The starting design is an antibody Fv modelled against a putative pterin-4-alpha-carbinolamine dehydratase from a Nitriliruptorales bacterium.

Target: MTDELNPDALHKALNELNGWSGTKDGIHKTYRFTDADLARAFVDRVSTLADQMNHHPDVSVDGGTVELLLVTHSAGGVTQKDLDLATRIDTGEAHGDANPDNPAAGRGDA

Starting design: VH: EVQLVESGGGLVRPGRSLRLSCTVSGFGFRYFFPSWVRQAPGKGLEWISFITSKPNGGTKEYAASVKGRFTISRDDSKNIAYLQMNSLKTEDTAVYYCTRQKRSLLRRSLKYILDVWGQGTTVTVSS VL: DIQMTQSPSSLSASVGDRVTITCRTSQDIGYGVAWYQQKPGKAPKLLIFDADTLQTGVPSRFSGSGSGTVFTLTISSLQPEDFAAYYCQQIVTVRATFGQGTRLEIK

Predicted complex (target, then binder):
């Protein structure tokens, strides 16, 4: 018994997300910010969302670059919890635009 | 920029205990997976311990050579990882490195990369 | 545990030489190899991961190749700062396993 998504459901869900890719073994997205303070603010917002959901990503930070990896290790793969967290990040609750020309730093900061 | 600084090394007699500290500067320690790697004089590198982030369960792993004698732990409020070394033996003499073990999805599988290293702290176990 | 065997254990070369270091694994690990450089008295430094991906800031004269059970590190034109020890490591499990190392010395 597993909470893992079948491959067709995962592929459909990835098509509905913005910039996430991967397989049943994990989904990932990289965010690029113009400086490290923006990356910190983003990680803090993601951490807050993850606390609210009691479901956390793997996070790697190098300068202004943040890599997120979502997988439910206890289930052995990607589950709906992973997709739900990705969706909340994409809808701007923690989202910051990594493009240096975008005047909005994050949709959830208002 | 992430930096790791080890401390707590020294000269101890066999059978005694020592605690090493790894102080992590920069941000992101909450999601950090600290790992310890040691190097005996004139020898190669030996991984000895690893701890996941607290959101990932704080799960600990040990090499067979140290299991039951060494304990890894973390204090996220201080950004410090610890290695408690009990029942030290002369063969535990080494430079001990703290390192970040980064988990990444590469070519469709999880990989575990030691990408940031401290300078090391020397432990000498001698009568 | 996955065993890693490096060859040669030491080698002498001159500035400008091309050198190759080989790592063999006890089982198929796909592309799951990293390479490290260690200068005397210093910590290891990551050079290459996942067989052939250069770590940020590593000079392009370093390259990696291989898959399965045989992997190579190549330095295309040695510089004075490249004389060091080199280690391969499997990155497919949390329980890292290193090769025994290769000492690269100036001739």

H: marks the heavy chain and L: the light chain, while target residues have no prefix. Numbering is sequential along each chain. The heavy chain carries the interface. CDR-H1 lies against a target helix running through V43, S47 and D51, and CDR-H2 meets the loop at H56. CDR-H3 crosses the neighbouring strands, pairing positive side chains with D58, D62 and E67.

All structures and binding outcomes here are computed predictions, with no experimental measurements behind them. Each candidate is made from, and compared with, the best design so far, called the parent sequence.

H:R30K alters a CDR-H1 arginine that hydrogen bonds to S47 and forms a salt bridge with D51. Is this bad news for predicted binding?

Result: Yes, very bad news. The candidate has no reliably modelled pose. Lysine keeps the charge, so arginine's longer reach and ability to donate several hydrogen bonds probably matter.

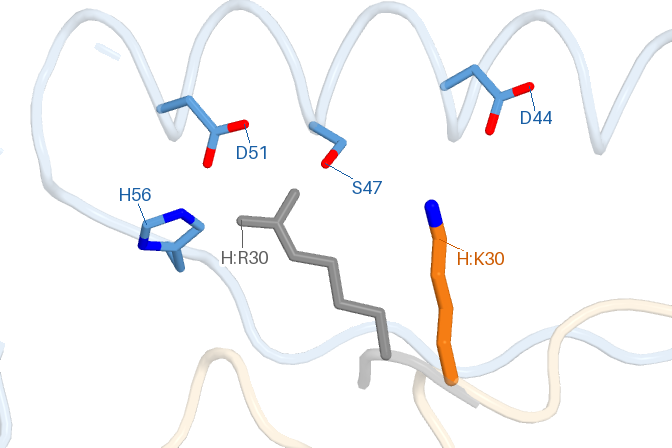
H:R30K beside D44, S47, D51 and H56, with the old side chain gray, the new one orange and target residues blue. Dashes in these pictures mark polar contacts in a single prediction; the text follows the consensus of the predictions, so the two can differ.

Suppose someone swaps in H:Y31R+H:R108P+H:L110I. The CDR-H1 tyrosine rests against S47 and V59 and hydrogen bonds to S47. In CDR-H3, the arginine lies against T23 and the leucine grazes L69 and H73. Would that be a predicted upgrade?

Result: No, a large downgrade, with no dependable pose. Losing the aromatic ring or stiffening the loop with proline could be responsible, but the effects cannot be separated.

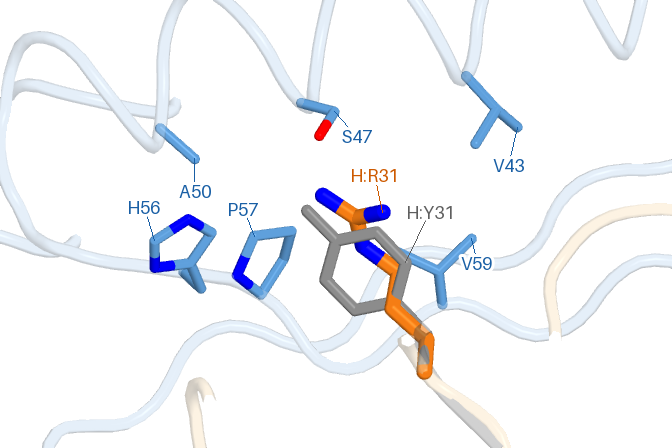
H:Y31R overlaid on the parent's pose, near V43, S47, H56 and V59.

If H:R30H replaces the arginine that engages S47 and D51, would you expect a stronger or weaker binder?

Result: Much weaker, by prediction, and its placement is uncertain. Histidine is shorter and mostly uncharged, so it probably cannot sustain the salt bridge.

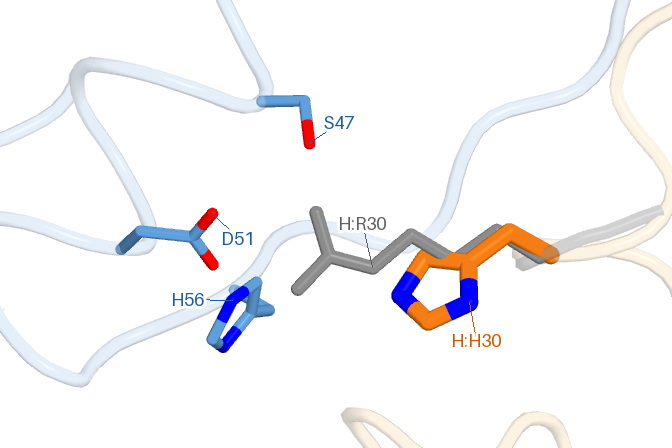
H:R30H with S47, D51 and H56.

H:N56Y+H:L105V changes a CDR-H2 asparagine that brushes P57, D58 and H73, and a CDR-H3 leucine nestled against G26 and H28. Is the pair predicted to be favourable or unfavourable for binding?

Result: Strongly unfavourable, and no trustworthy pose emerges. Tyrosine may crowd its site, or valine may fall short of the surface leucine covers.

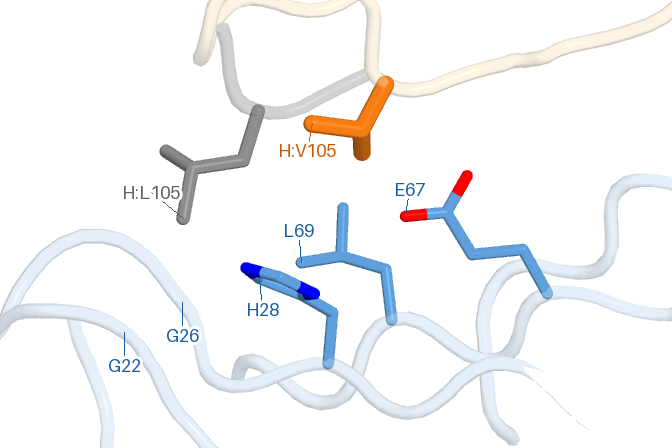
H:L105V near G26, H28, E67 and L69.

H:P55F+H:R103Y replaces a CDR-H2 proline resting on H56 and a CDR-H3 arginine that forms a salt bridge with D58 while leaning on and hydrogen bonding to H73. Is predicted binding impaired?

Result: Yes, severely, and the pose is unresolved. Tyrosine cannot supply the charge that complements D58, although replacing the rigid proline could also contribute.

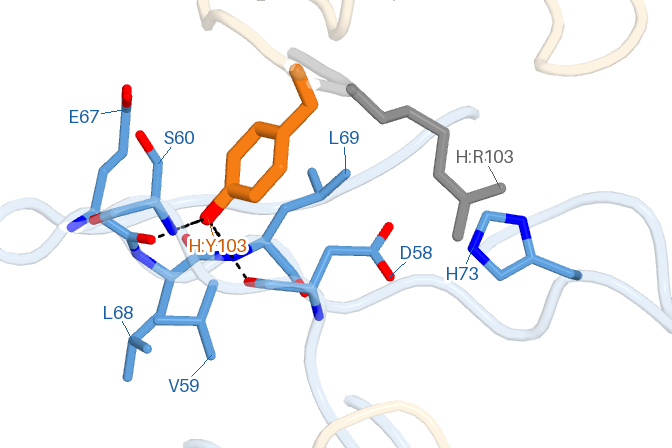
H:R103Y near D58, S60, L69 and H73.

H:F33H changes a CDR-H1 phenylalanine that only skims D58. Is the modelled interaction likely to be reinforced?

Result: Yes, likely reinforced, and this candidate becomes the parent sequence. Histidine hydrogen bonds to D58, and H:R103 now lies against that aspartate too. Packing is lost between H:F27 and A39 and between H:R103 and H73. The gain probably comes from giving the carboxylate a polar partner in place of a nonpolar ring.

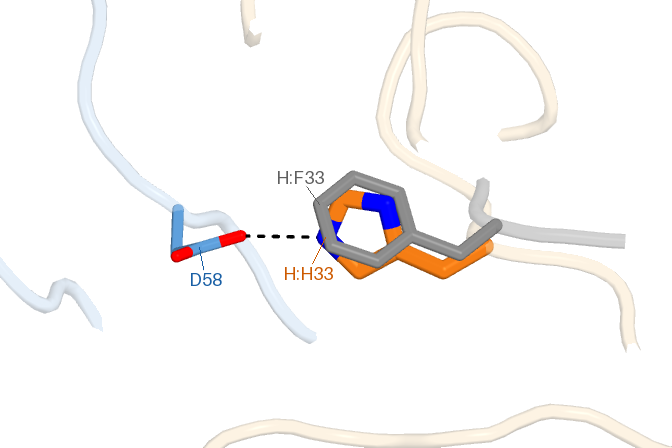
H:F33H beside D58.

In H:F32L+H:N56K+H:R108G, the CDR-H1 phenylalanine has no lasting target contact, the asparagine lightly touches H56, P57 and D58, and the arginine lies against T23. Is the combination bad news for predicted binding?

Result: No, it is good news, and all three mutations enter the parent sequence. H:K56 lies along D58, forms a salt bridge with it and hydrogen bonds to the backbone of H56. H:G108 hydrogen bonds to T23 through its own backbone, while H:L32 stays out of contact. The new polar bonds plausibly explain the gain, though no single mutation can take the credit.

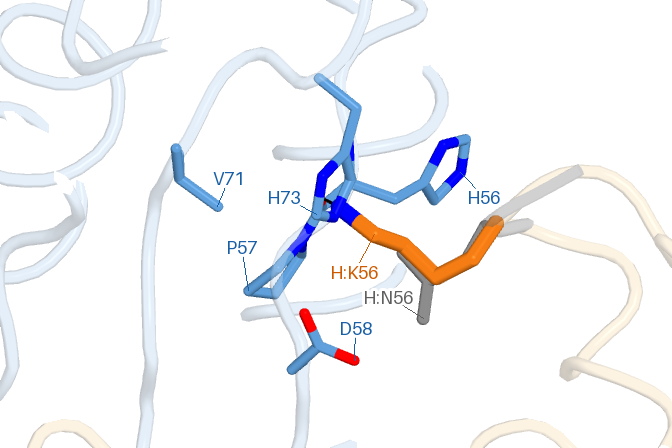
H:N56K among H56, P57, D58, V71 and H73.

Suppose H:R30H+H:G108K is introduced, where arginine pairs with D51 and the glycine backbone bonds to T23. Would predicted binding get an upgrade?

Result: No, a large downgrade. H:H30 makes no persistent contact, and H:K108 touches T23 without the backbone bond. Since H:R30H alone fares very badly in the starting design, the missing salt bridge is a likely cause.

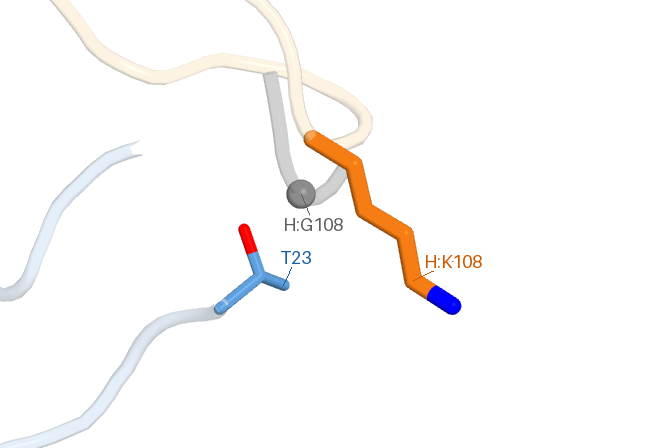
H:G108K beside T23.

H:F27L+H:Y31F alters two CDR-H1 rings. The phenylalanine sits against R40, V43 and V61, while the tyrosine contacts V43 and V59 and hydrogen bonds to S47. Would you expect a stronger or weaker binder?

Result: Much weaker, as computed. H:L27 picks up A39 but loses V43, and H:F31 keeps its packing but cannot hydrogen bond to S47. Elsewhere, H:R100 gains a bond to the V61 backbone, but H:R103 loses its salt bridge with D58. The larger ring at H:27, the hydroxyl at H:31 or both may help seat the loops.

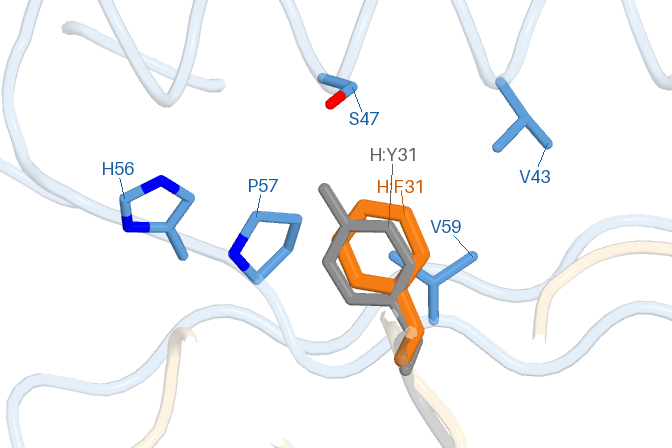
H:Y31F near V43, S47, H56 and V59.

H:S104R+H:L105N changes adjacent CDR-H3 residues: a serine in faint contact with E67 and L69, and the leucine covering G26 and H28. Is this predicted to be favourable or unfavourable?

Result: Unfavourable. H:R104 forms a salt bridge with E67, and H:N105 hydrogen bonds to T23 and the G26 backbone. These bonds may not repay the loss of leucine's nonpolar packing, especially as E67 already has a partner in H:K102.

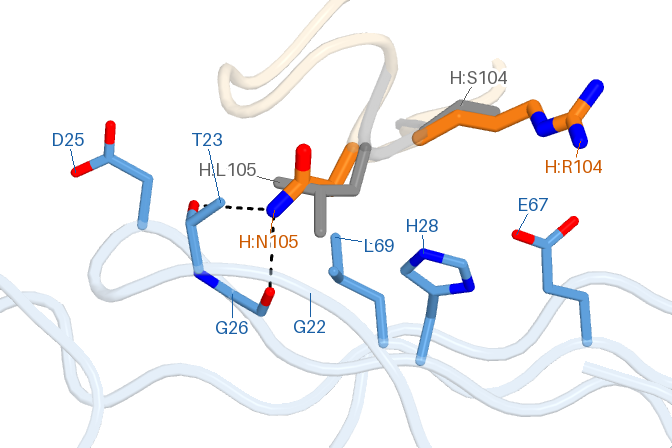
H:S104R+H:L105N near T23, G26, H28, E67 and L69.

Is predicted binding impaired by H:P55N+H:G108R, which replaces the proline against H56 and the glycine whose backbone bonds to T23?

Result: Yes, impaired. H:N55 still contacts H56, while H:R108 rests on T23 without the backbone bond. Losing that bond or proline's restraint on the loop could account for the decline.

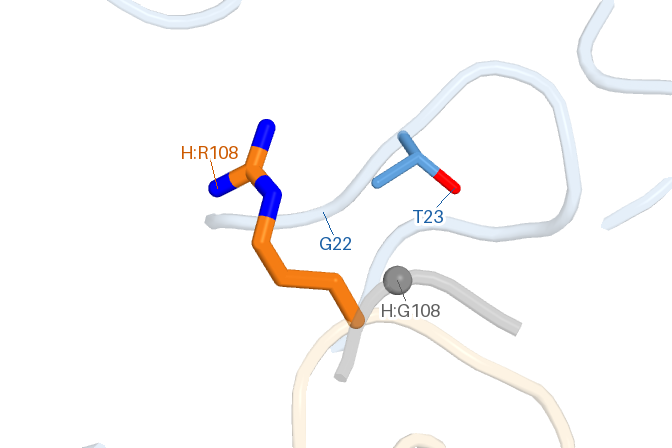
H:G108R with G22 and T23.

H:R30G+H:R103L+H:G108M replaces the arginines paired with D51 and D58, along with the glycine bonded to T23. Is the modelled interaction likely to be reinforced?

Result: No, likely undermined, and badly. H:G30 has no stable contact, H:L103 merely grazes D58, S60, L69 and H73, and H:M108 only leans on T23. Two salt bridges and a backbone bond vanish together, which probably explains the size of the drop.

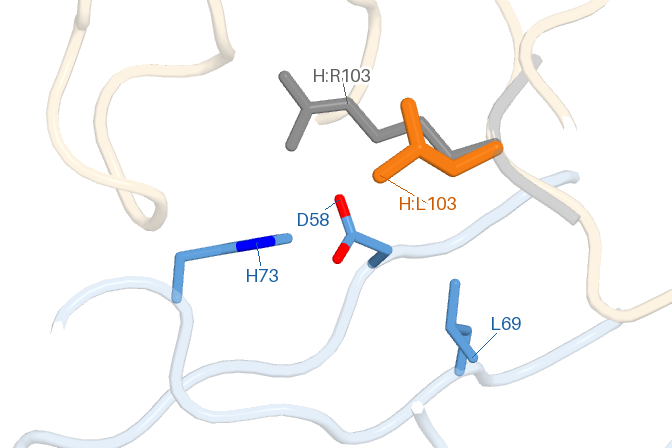
H:R103L near D58, L69 and H73.

H:P34L+H:L110I changes a CDR-H1 proline with no regular target contact and the leucine that now sits against L69. Is this bad news for predicted binding?

Result: No, it is good news, and both mutations join the parent sequence. H:L34 remains out of contact and H:I110 still meets L69, so the contacts do not explain the gain. H:L110I also appears in an earlier, much poorer candidate, and its own effect is unknown.

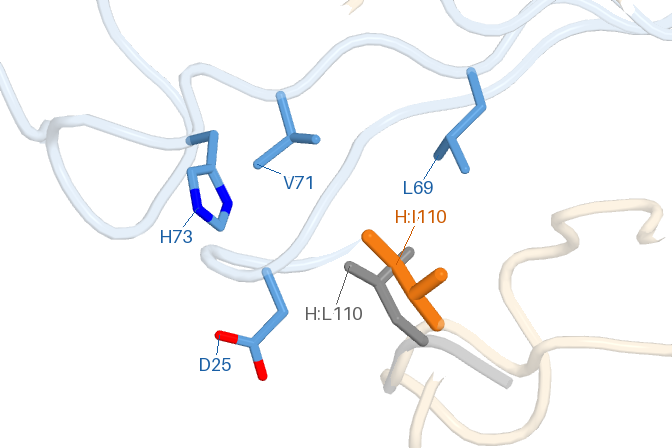
H:L110I near D25, L69, V71 and H73.

Suppose someone swaps in H:Y31A. The tyrosine now contacts V43, S47, H56 and V59, hydrogen bonding to S47 and H56. Would that be a predicted upgrade?

Result: No, a downgrade. Alanine scarcely reaches V59, and H:K102 loses its salt bridge with E67. Tyrosine appears to anchor the loop by filling this site and bonding to its polar rim.

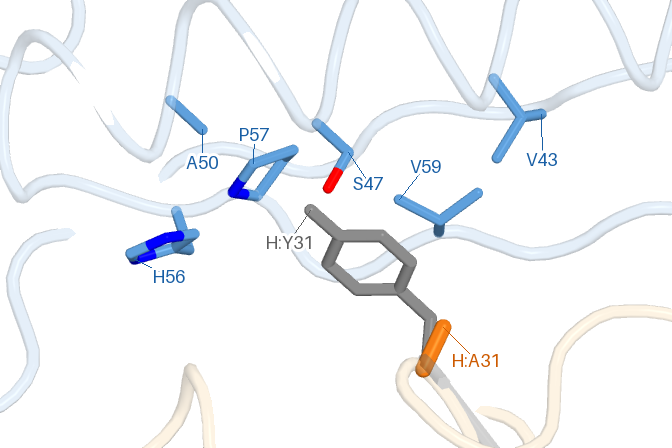
H:Y31A near V43, S47, H56 and V59.

If H:F27Y adds a hydroxyl to the ring lying against R40, V43 and V61, would you expect a stronger or weaker binder?

Result: Neither; predicted binding is comparable, and the parent sequence stays. Tyrosine keeps the packing and adds hydrogen bonds to D44 and the R40 backbone. These may only offset the cost of stripping water from the polar groups.

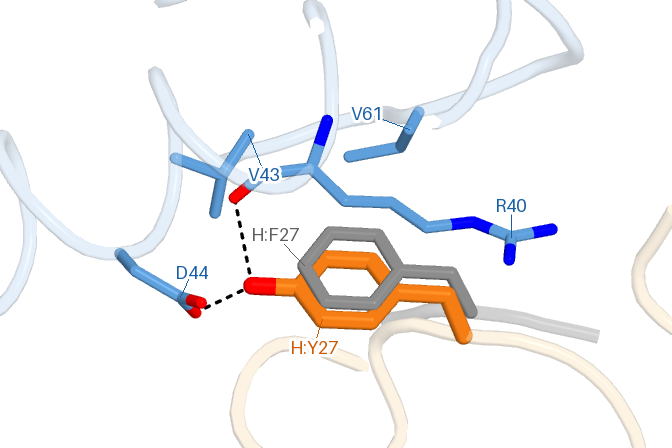
H:F27Y with R40, V43, D44 and V61.

The best design overall carries H:F32L+H:F33H+H:P34L+H:N56K+H:R108G+H:L110I. Its interface is modelled with confidence, and its predicted binding is far better than that of the starting design.

Final design: VH: EVQLVESGGGLVRPGRSLRLSCTVSGFGFRYLHLSWVRQAPGKGLEWISFITSKPKGGTKEYAASVKGRFTISRDDSKNIAYLQMNSLKTEDTAVYYCTRQKRSLLRGSIKYILDVWGQGTTVTVSS VL: DIQMTQSPSSLSASVGDRVTITCRTSQDIGYGVAWYQQKPGKAPKLLIFDADTLQTGVPSRFSGSGSGTVFTLTISSLQPEDFAAYYCQQIVTVRATFGQGTRLEIK

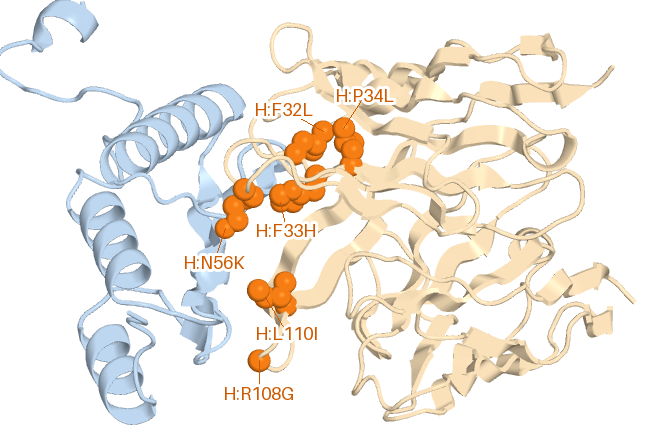
The whole final complex, with the target pale blue, the binder pale orange and side chains that differ from the start shown as orange spheres.

Along the target helix, the predictions favor arginine at H:30 for S47 and D51, tyrosine at H:31 for the site lined by V43, S47, H56 and V59, and either phenylalanine or tyrosine at H:27. On the acidic strands they favor hydrogen bond donors and positive charges. H:H33, H:K56 and H:R103 converge on D58, while H:R100 pairs with D62 and H:K102 with E67. H:D115 remains near the like charge of D62, and changing it is untested.

With less certainty, because these positions change only alongside others, the predictions favor proline at H:55 against H56, leucine at H:105 over G26 and H28, glycine at H:108 for its backbone bond to T23, and an aliphatic side chain at H:110 against L69. They argue against replacing H:R30, even with lysine, shrinking H:Y31 or removing the charge at H:103. Extra polar bonds alone bring no assured gain, particularly when they come at the expense of nonpolar packing.